Designing a nanobody against a bacterial CENP-V/GFA domain-containing protein

The nanobody covers a patch of strands on this CENP-V/GFA protein, including Trp16, Ile18, Gln20, Lys27, Glu29, His64 and Cys65. It also reaches the target's His22 to Asn25 loop, helical Glu68 and Phe69, and loop residues Val87, Leu111 and Asp112.

The target sequence is: MENNMQTIEENKARIWYIGQCHCANIKFEASATRNLTITLCNCGICFKSGHQELMVKEEHFKLHCGQEFLKPYRFGNCIADHTFCVVCGIMPFYRPRSHPTGYFSVNARCLDLNQAEHIEYVEFDGQNWEESIAAGKHKLTE

The starting nanobody is: QVQLVESGGGLVQAGGSLRLSCAASGSISSFDSMGWYRQAPGKQRELVAAISRYGRIYYADSVKGRFTLSRDNAKNTVYLQMNSLKPEDTAVYYCNVTLGGFYWGQGTQVTVSS

In silico complex, binder last:
């Protein structure tokens, strides 16, 4: 047994990325490895808001301050809880419909990504959401 | 490009005080945010204090009543006055500002001996 696979797993160490909305009333952090997968969804809210999705588990998300400035915007069947800053209008993160409990969809454009080593941008057809999910096209950063 | 120069760290006895300074290039009134983070060995980075674009100041619960964030627009400097220092305040303190992007100081060590 001379194959050492231990190094591959050690290269998955998590770090915390600092984030905020434009006015900085909302400050948060998201934890991921230095190898990021950012999803570019073509659905209306993501396209119009410029949301670049970094999906994280709730345990990998920390809101430092600004809960009082977050307001939900709900539409369609109201599964997703799109939240925006009432002061500056930025949607820094929200609860996605693909994982309505236990996850946040973080807008990577709100994060300081200087420590990331590799960023893969993947397109996701959210206009045909059910078909895209069934086809396994929603890749997550672990 | 924003340049930041931090100063004021060092070694201090518990109960003592230090004032951290972060001098920025350009007018600090134009920044989206200014503040301080800290990281102790083996711990997650912690937001200590920040001022938003519209002047709202946040303090972490662990420092409320002991630390005061202020700014001097004439000197383009933000300050963190740290009073009643405790050993658990020992960390590297980083100035952070935003203007489109995120800009960080080099970090300054604060060590509080018991």
């Amino acid at each position: 047994m001379e194959n050492n696979m231990q190094t591959i797993e050690e290269n998955k160490a998590r770090i915390w990325y600092i984030g905020q909305c434009h006015c900085a009333n909302i400050k948060f952090e998201a934890s991921a490895t230095r190898n990021l997968t950012i999803t570019l969804c073509n659905c209306g809210i993501c396209f119009k808001s410029g949301h670049q999705e970094l999906m994280v588990k709730e345990e990998h998300f920390k809101l430092h301050c600004g809960q009082e400035f977050l307001k939900p915007y709900r539409f369609g069947n109201c599964i997703a809880d799109h939240t925006f800053c009432v002061v500056c209008g930025i949607m820094p993160f929200y609860r996605p419909r693909s994982h309505p409990t236990g996850y946040f969809s973080v807008n990577a454009r709100c994060l300081d990504l200087n420590q990331a080593e590799h960023i893969e941008y993947v397109e996701f057809d959210g206009q045909n959401w059910e078909e895209s999910i069934a086809a396994g096209k929603h890749k997550l950063t672990e | 490009q924003v340049q930041l120069v931090e100063s004021g760290g060092g070694l201090v006895q518990a109960g003592g005080s230090l004032r951290l300074s972060c001098a920025a290039s350009g007018s600090i009134s134009s920044f989206d945010s200014m503040g301080w983070y800290r990281q102790a060995p083996g711990k997650q980075r912690e937001l200590v204090a920040a001022i938003s674009r519209y002047g709202r100041i946040y303090y972490a619960d662990s420092v409320k009543g002991r630390f005061t964030l202020s700014r001097d627009n004439a000197k383009n400097t933000v300050y963190l006055q740290m009073n009643s220092l405790k050993p658990e305040d020992t960390a590297v303190y980083y100035c952070n500002v935003t203007l489109g992007g995120f800009y960080w100081g080099q970090g300054t060590q604060v060590t509080v001996s018991s």

All structures and outcomes here are computed, and none is measured experimentally. Numbering runs sequentially along each chain rather than by an antibody scheme. Each trial makes replacements in the current lead, the best binder so far, and they carry forward only where stated.

1. Problem: What follows from changing aspartate 32 to glutamate, serine 33 to threonine and serine 52 to arginine? Asp32 rests against target His22, while the serines hydrogen-bond to target Lys27 and Asn25, respectively. Solution: The design ranks lower. Glu32 only grazes His22, Thr33 trades its bond for contact with target Ala24, and Arg52 bonds to Asn25's backbone. Larger side chains may fit this loop poorly.

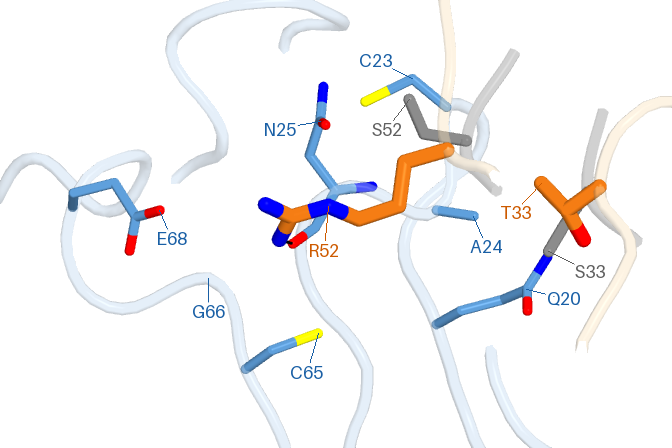
Serine 52 to arginine and serine 33 to threonine (old gray, new orange) near target Ala24 and Asn25 (blue). Only one of the repeated predictions is pictured each time, with dashes for its possible hydrogen bonds; only those that persist from model to model count as bonds in the text.

2. Problem: How do aspartate 32 to asparagine, tyrosine 58 to tryptophan and threonine 98 to isoleucine fare? On the target, Asp32 touches His22, Tyr58 touches His64 and Cys65, and Thr98 hydrogen-bonds to Gln20. Solution: The calculation disfavors them. Asn32 bonds to His22's backbone and Trp58 keeps both neighbors, but nonpolar Ile98 cannot bond to Gln20, which may contribute.

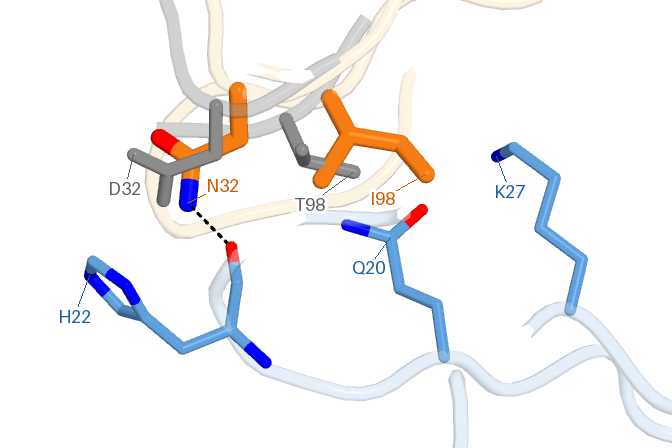
Aspartate 32 to asparagine and threonine 98 to isoleucine, with target Gln20 and His22.

3. Problem: What about methionine 34 to alanine, arginine 53 to isoleucine and leucine 99 to tyrosine? Only Arg53 steadily touches the target, pairing backbones with Cys23. Solution: The design ranks higher and becomes the current lead. Ile53 keeps the pairing, and Ala34 and Tyr99 make no steady contact. Binder Ser33 switches from target Lys27 to Gln20, which binder Thr98 releases. These contacts do not explain the gain.

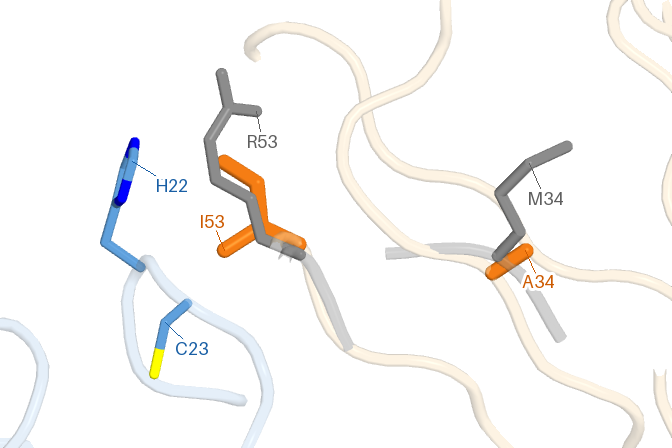
Arginine 53 to isoleucine and methionine 34 to alanine, with target His22 and Cys23.

4. Problem: What comes of tyrosine 54 to asparagine, threonine 98 to glutamate and phenylalanine 102 to glycine? On the target, Tyr54 touches Cys23 and Val87, Thr98 grazes Gln20, and Phe102 nestles among Ile18, Gln20, Leu111 and Asp112. Solution: The modelled interface deteriorates sharply. All three new residues make only glancing contact. Removing two aromatic rings probably leaves nonpolar target surface uncovered.

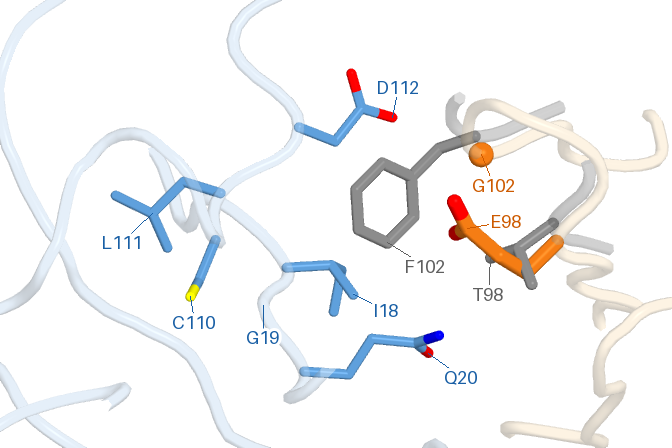
Phenylalanine 102 to glycine and threonine 98 to glutamate, with target Ile18, Gln20 and Leu111.

5. Problem: How does the binder take serine 33 to glutamine, isoleucine 53 to tyrosine and arginine 56 to tryptophan? Ser33 bonds to target Gln20 and Ile53 to target Cys23, while Arg56 forms a salt bridge with target Glu68 and leans on Phe69. Solution: The set is predicted to be very damaging. No reliable binding arrangement emerges, so contacts cannot supply a reason.

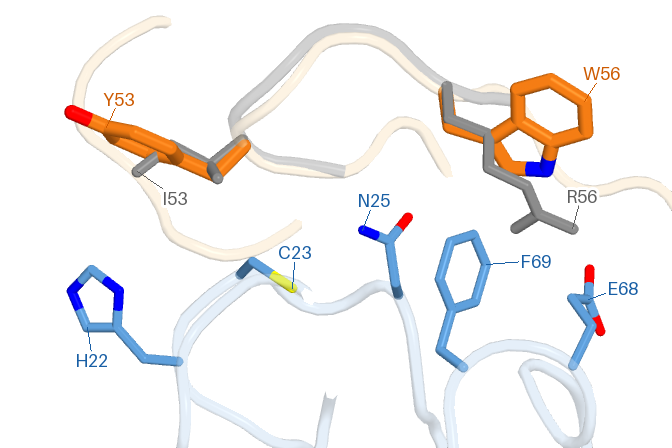
Arginine 56 to tryptophan and isoleucine 53 to tyrosine, overlaid on the current lead's pose near target Cys23, Glu68 and Phe69.

6. Problem: What happens with serine 52 to asparagine, isoleucine 53 to valine and tyrosine 58 to valine? The old residues hydrogen-bond to target Asn25, Cys23 and His64, respectively. Solution: These replacements are expected to reduce affinity. Asn52 and Val53 keep their bonds. Val58 touches target Cys65 but lacks the ring and the bond to His64's backbone, so it may cover this strand less well.

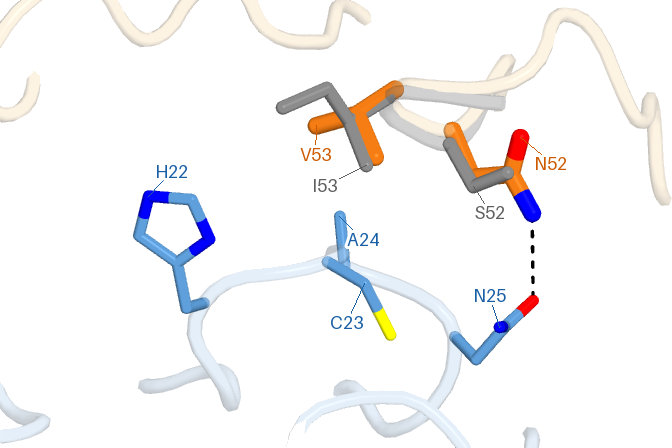
Serine 52 to asparagine and isoleucine 53 to valine, with target Cys23 and Asn25.

7. Problem: Where do phenylalanine 31 to alanine, alanine 34 to threonine and arginine 56 to histidine lead? Only Arg56 has steady target partners, Glu68 and Phe69. Solution: The variant ranks lower. His56 retains Phe69 but loses the salt bridge, plausibly because histidine is shorter and mostly uncharged.

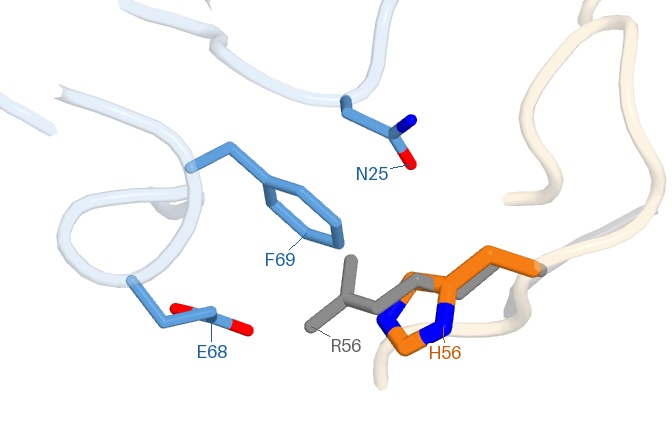
Arginine 56 to histidine, with target Glu68 and Phe69.

8. Problem: What results from serine 33 to tyrosine, isoleucine 53 to serine and tyrosine 58 to isoleucine? The originals bond to target Gln20, Cys23 and His64, respectively. Solution: The calculation strongly disfavors the design and cannot place it with confidence. Crowding at binder position 33 is only a guess.

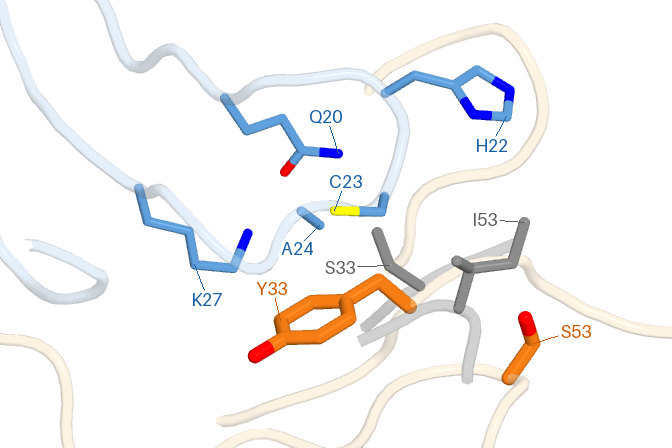
Serine 33 to tyrosine and isoleucine 53 to serine, with target Gln20 and Cys23.

9. Problem: How do isoleucine 53 to arginine, arginine 56 to glycine and tyrosine 58 to phenylalanine perform? On the target, Ile53 meets Cys23, Arg56 meets Glu68 and Phe69, and Tyr58 meets His64 and Cys65. Solution: The design ranks far lower. Phe58 stays on Cys65, but Gly56 loses both partners and Arg53 loses the backbone pairing. A flexible glycine may loosen this binder loop, CDR2.

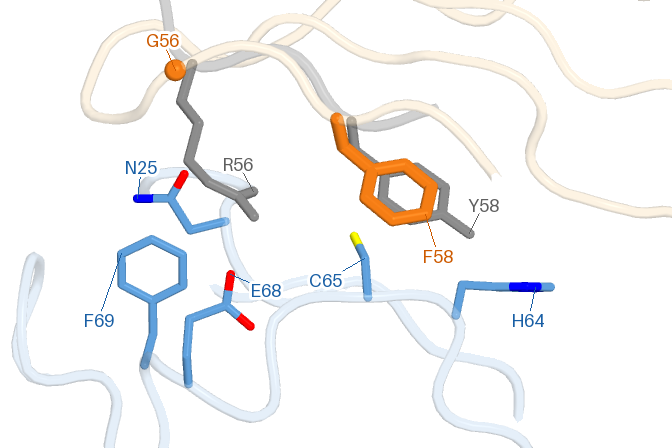
Tyrosine 58 to phenylalanine and arginine 56 to glycine, with target Cys65, Glu68 and Phe69.

10. Problem: What is the effect of serine 52 to aspartate, tyrosine 58 to phenylalanine and phenylalanine 102 to valine? Ser52 bonds to target Asn25, Tyr58 to target His64, and Phe102 covers target Ile18 and Leu111. Solution: The set is expected to reduce affinity greatly. The binder's placement is too uncertain for contacts to explain why.

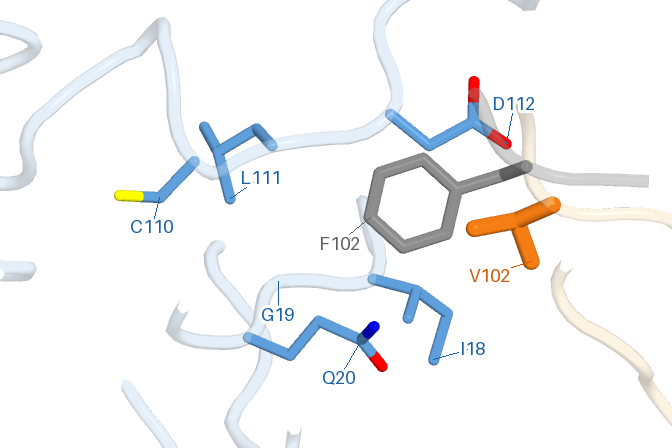
Phenylalanine 102 to valine, with target Ile18 and Leu111.

11. Problem: What about serine 52 to isoleucine, isoleucine 53 to valine and phenylalanine 102 to tryptophan? The old residues engage target Asn25, Cys23 and the Ile18 patch, respectively. Solution: The modelled interface deteriorates markedly. Trp102 keeps the patch and adds target Gly19, but Ile52 and Val53 lose their hydrogen bonds. Binder Tyr54's packing and Arg56's salt bridge also go, suggesting that CDR2 shifts.

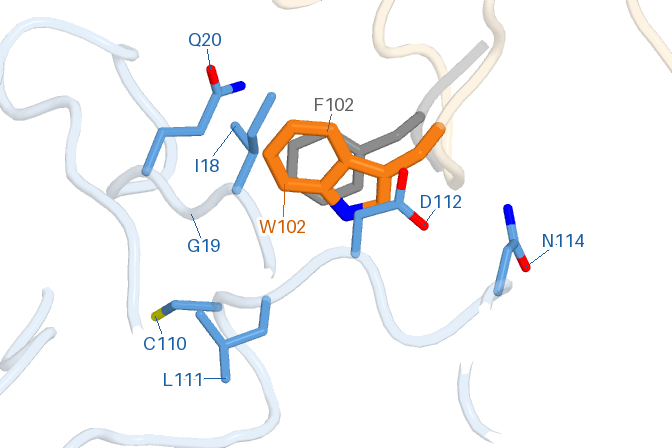
Phenylalanine 102 to tryptophan, with target Ile18, Gly19 and Leu111.

12. Problem: How do serine 52 to isoleucine, isoleucine 53 to lysine and arginine 56 to tryptophan turn out? The originals hold target Asn25, Cys23, and Glu68 with Phe69. Solution: They are predicted to be highly damaging. Ile52 touches Asn25 without bonding, Lys53 has no steady partner, and Trp56 keeps only Phe69. The lost polar contacts probably matter.

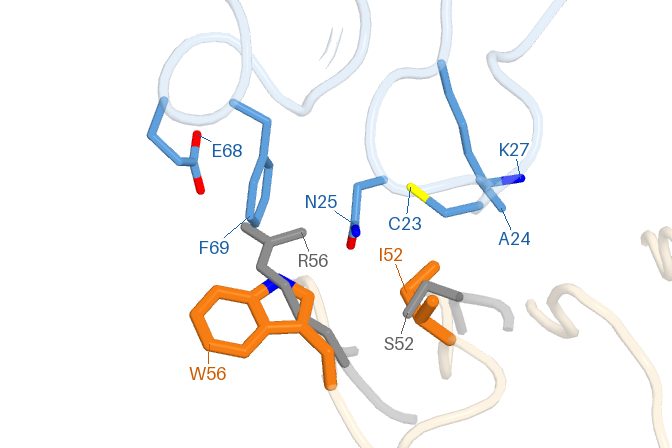
Serine 52 to isoleucine and arginine 56 to tryptophan, with target Asn25, Glu68 and Phe69.

13. Problem: What follows from phenylalanine 31 to isoleucine, isoleucine 53 to arginine and tyrosine 58 to phenylalanine? Phe31 has no steady partner, Ile53 pairs with target Cys23, and Tyr58 meets target His64 and Cys65. Solution: The calculation favors this design, which becomes the current lead. Arg53 keeps the pairing and bonds to target His22's side chain and backbone, a plausible source of the gain. Phe58 retains Cys65, and Ile31 makes no steady contact. Trial 9 shares two of these replacements, so their value seems to depend on binder Arg56, Ile31 or both.

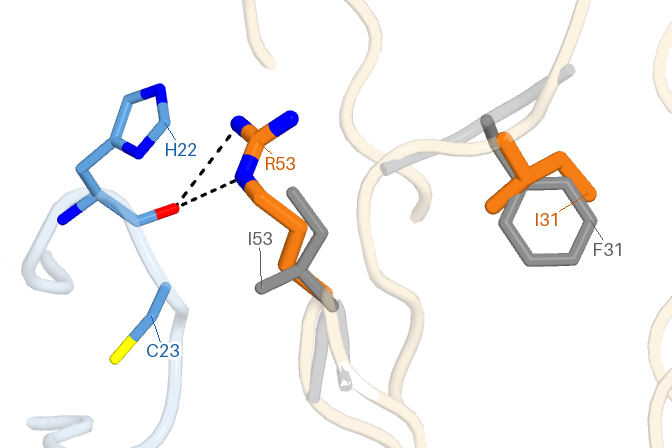
Isoleucine 53 to arginine and phenylalanine 31 to isoleucine, with target His22 and Cys23.

14. Problem: What happens with arginine 53 to lysine, phenylalanine 58 to tyrosine and threonine 98 to glycine? On the target, Arg53 holds His22 and Cys23, Phe58 touches Cys65, and Thr98 brushes Gln20. Solution: The variant ranks far lower. Tyr58 keeps Cys65, Gly98 loses touch, and Lys53 drops both His22 bonds. Lysine's single amine may be a poor substitute for arginine's branched set of hydrogen-bond donors.

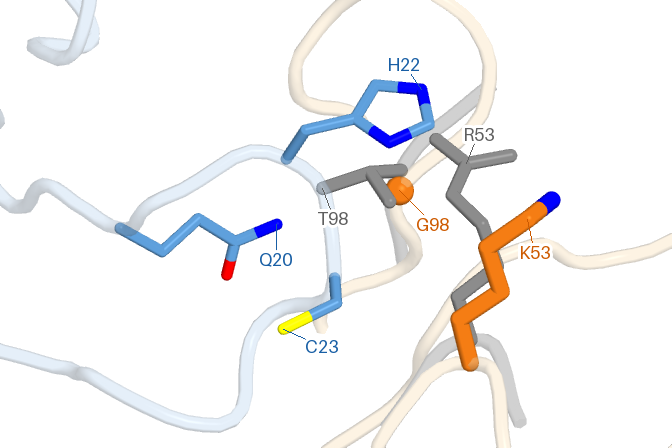
Arginine 53 to lysine and threonine 98 to glycine, with target Gln20 and His22.

15. Problem: How do arginine 56 to lysine, phenylalanine 58 to methionine and phenylalanine 102 to isoleucine fare? The old residues meet target Glu68 and Phe69, Cys65, and the Ile18 patch, respectively. Solution: The calculation strongly disfavors them. Met58 keeps Cys65, but Lys56 loses the salt bridge despite its charge, and Ile102 loses Ile18 and Leu111. Both losses probably contribute.

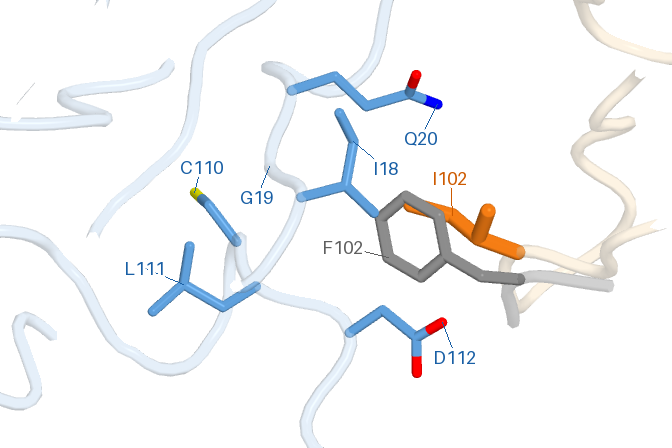
Phenylalanine 102 to isoleucine, with target Ile18, Gln20 and Leu111.

The best design, from trial 13, ranks far higher than the start and has a confidently predicted interface: QVQLVESGGGLVQAGGSLRLSCAASGSISSIDSAGWYRQAPGKQRELVAAISRYGRIFYADSVKGRFTLSRDNAKNTVYLQMNSLKPEDTAVYYCNVTYGGFYWGQGTQVTVSS

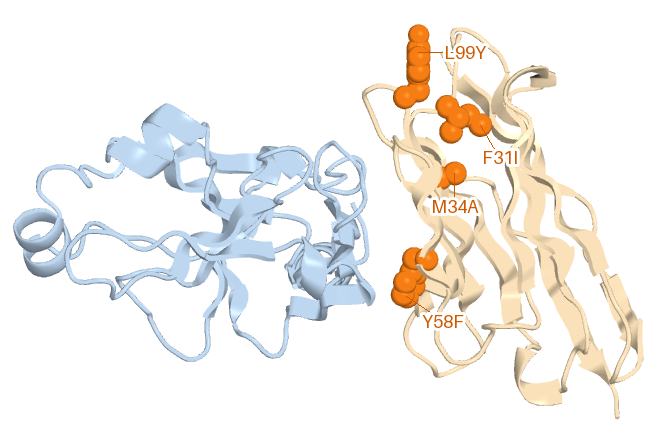
The final complex, with the target pale blue, the binder pale orange and its changed side chains (Ile31, Ala34, Phe58, Tyr99) as orange spheres.

What does this target want from a binder? Replacements come in groups, so preferences at single positions are inferences. In CDR2, the predictions favor small Ser52 beside target Asn25, Arg53 bonding to target His22 and Cys23, and Arg56 reaching target Glu68 and Phe69. They also favor aromatic rings: Tyr54 on target Cys23 and Val87, Phe58 on target Cys65, and Phe102 over target Ile18 and Leu111. Small, polar Ser33 suits target Gln20.

The binder's unchanged framework adds Tyr37 and Trp104 on target Ile18, Leu47 on target Lys27 and His64, and a salt bridge from Arg45 to target Glu29. Binder Ile31, Ala34 and Tyr99 accompany the gains without steady contact.

The predictions disfavor every tested set that enlarges binder Ser33 or Ser52 or replaces binder Arg56, Thr98 or Phe102, even when the new side chain is chemically similar.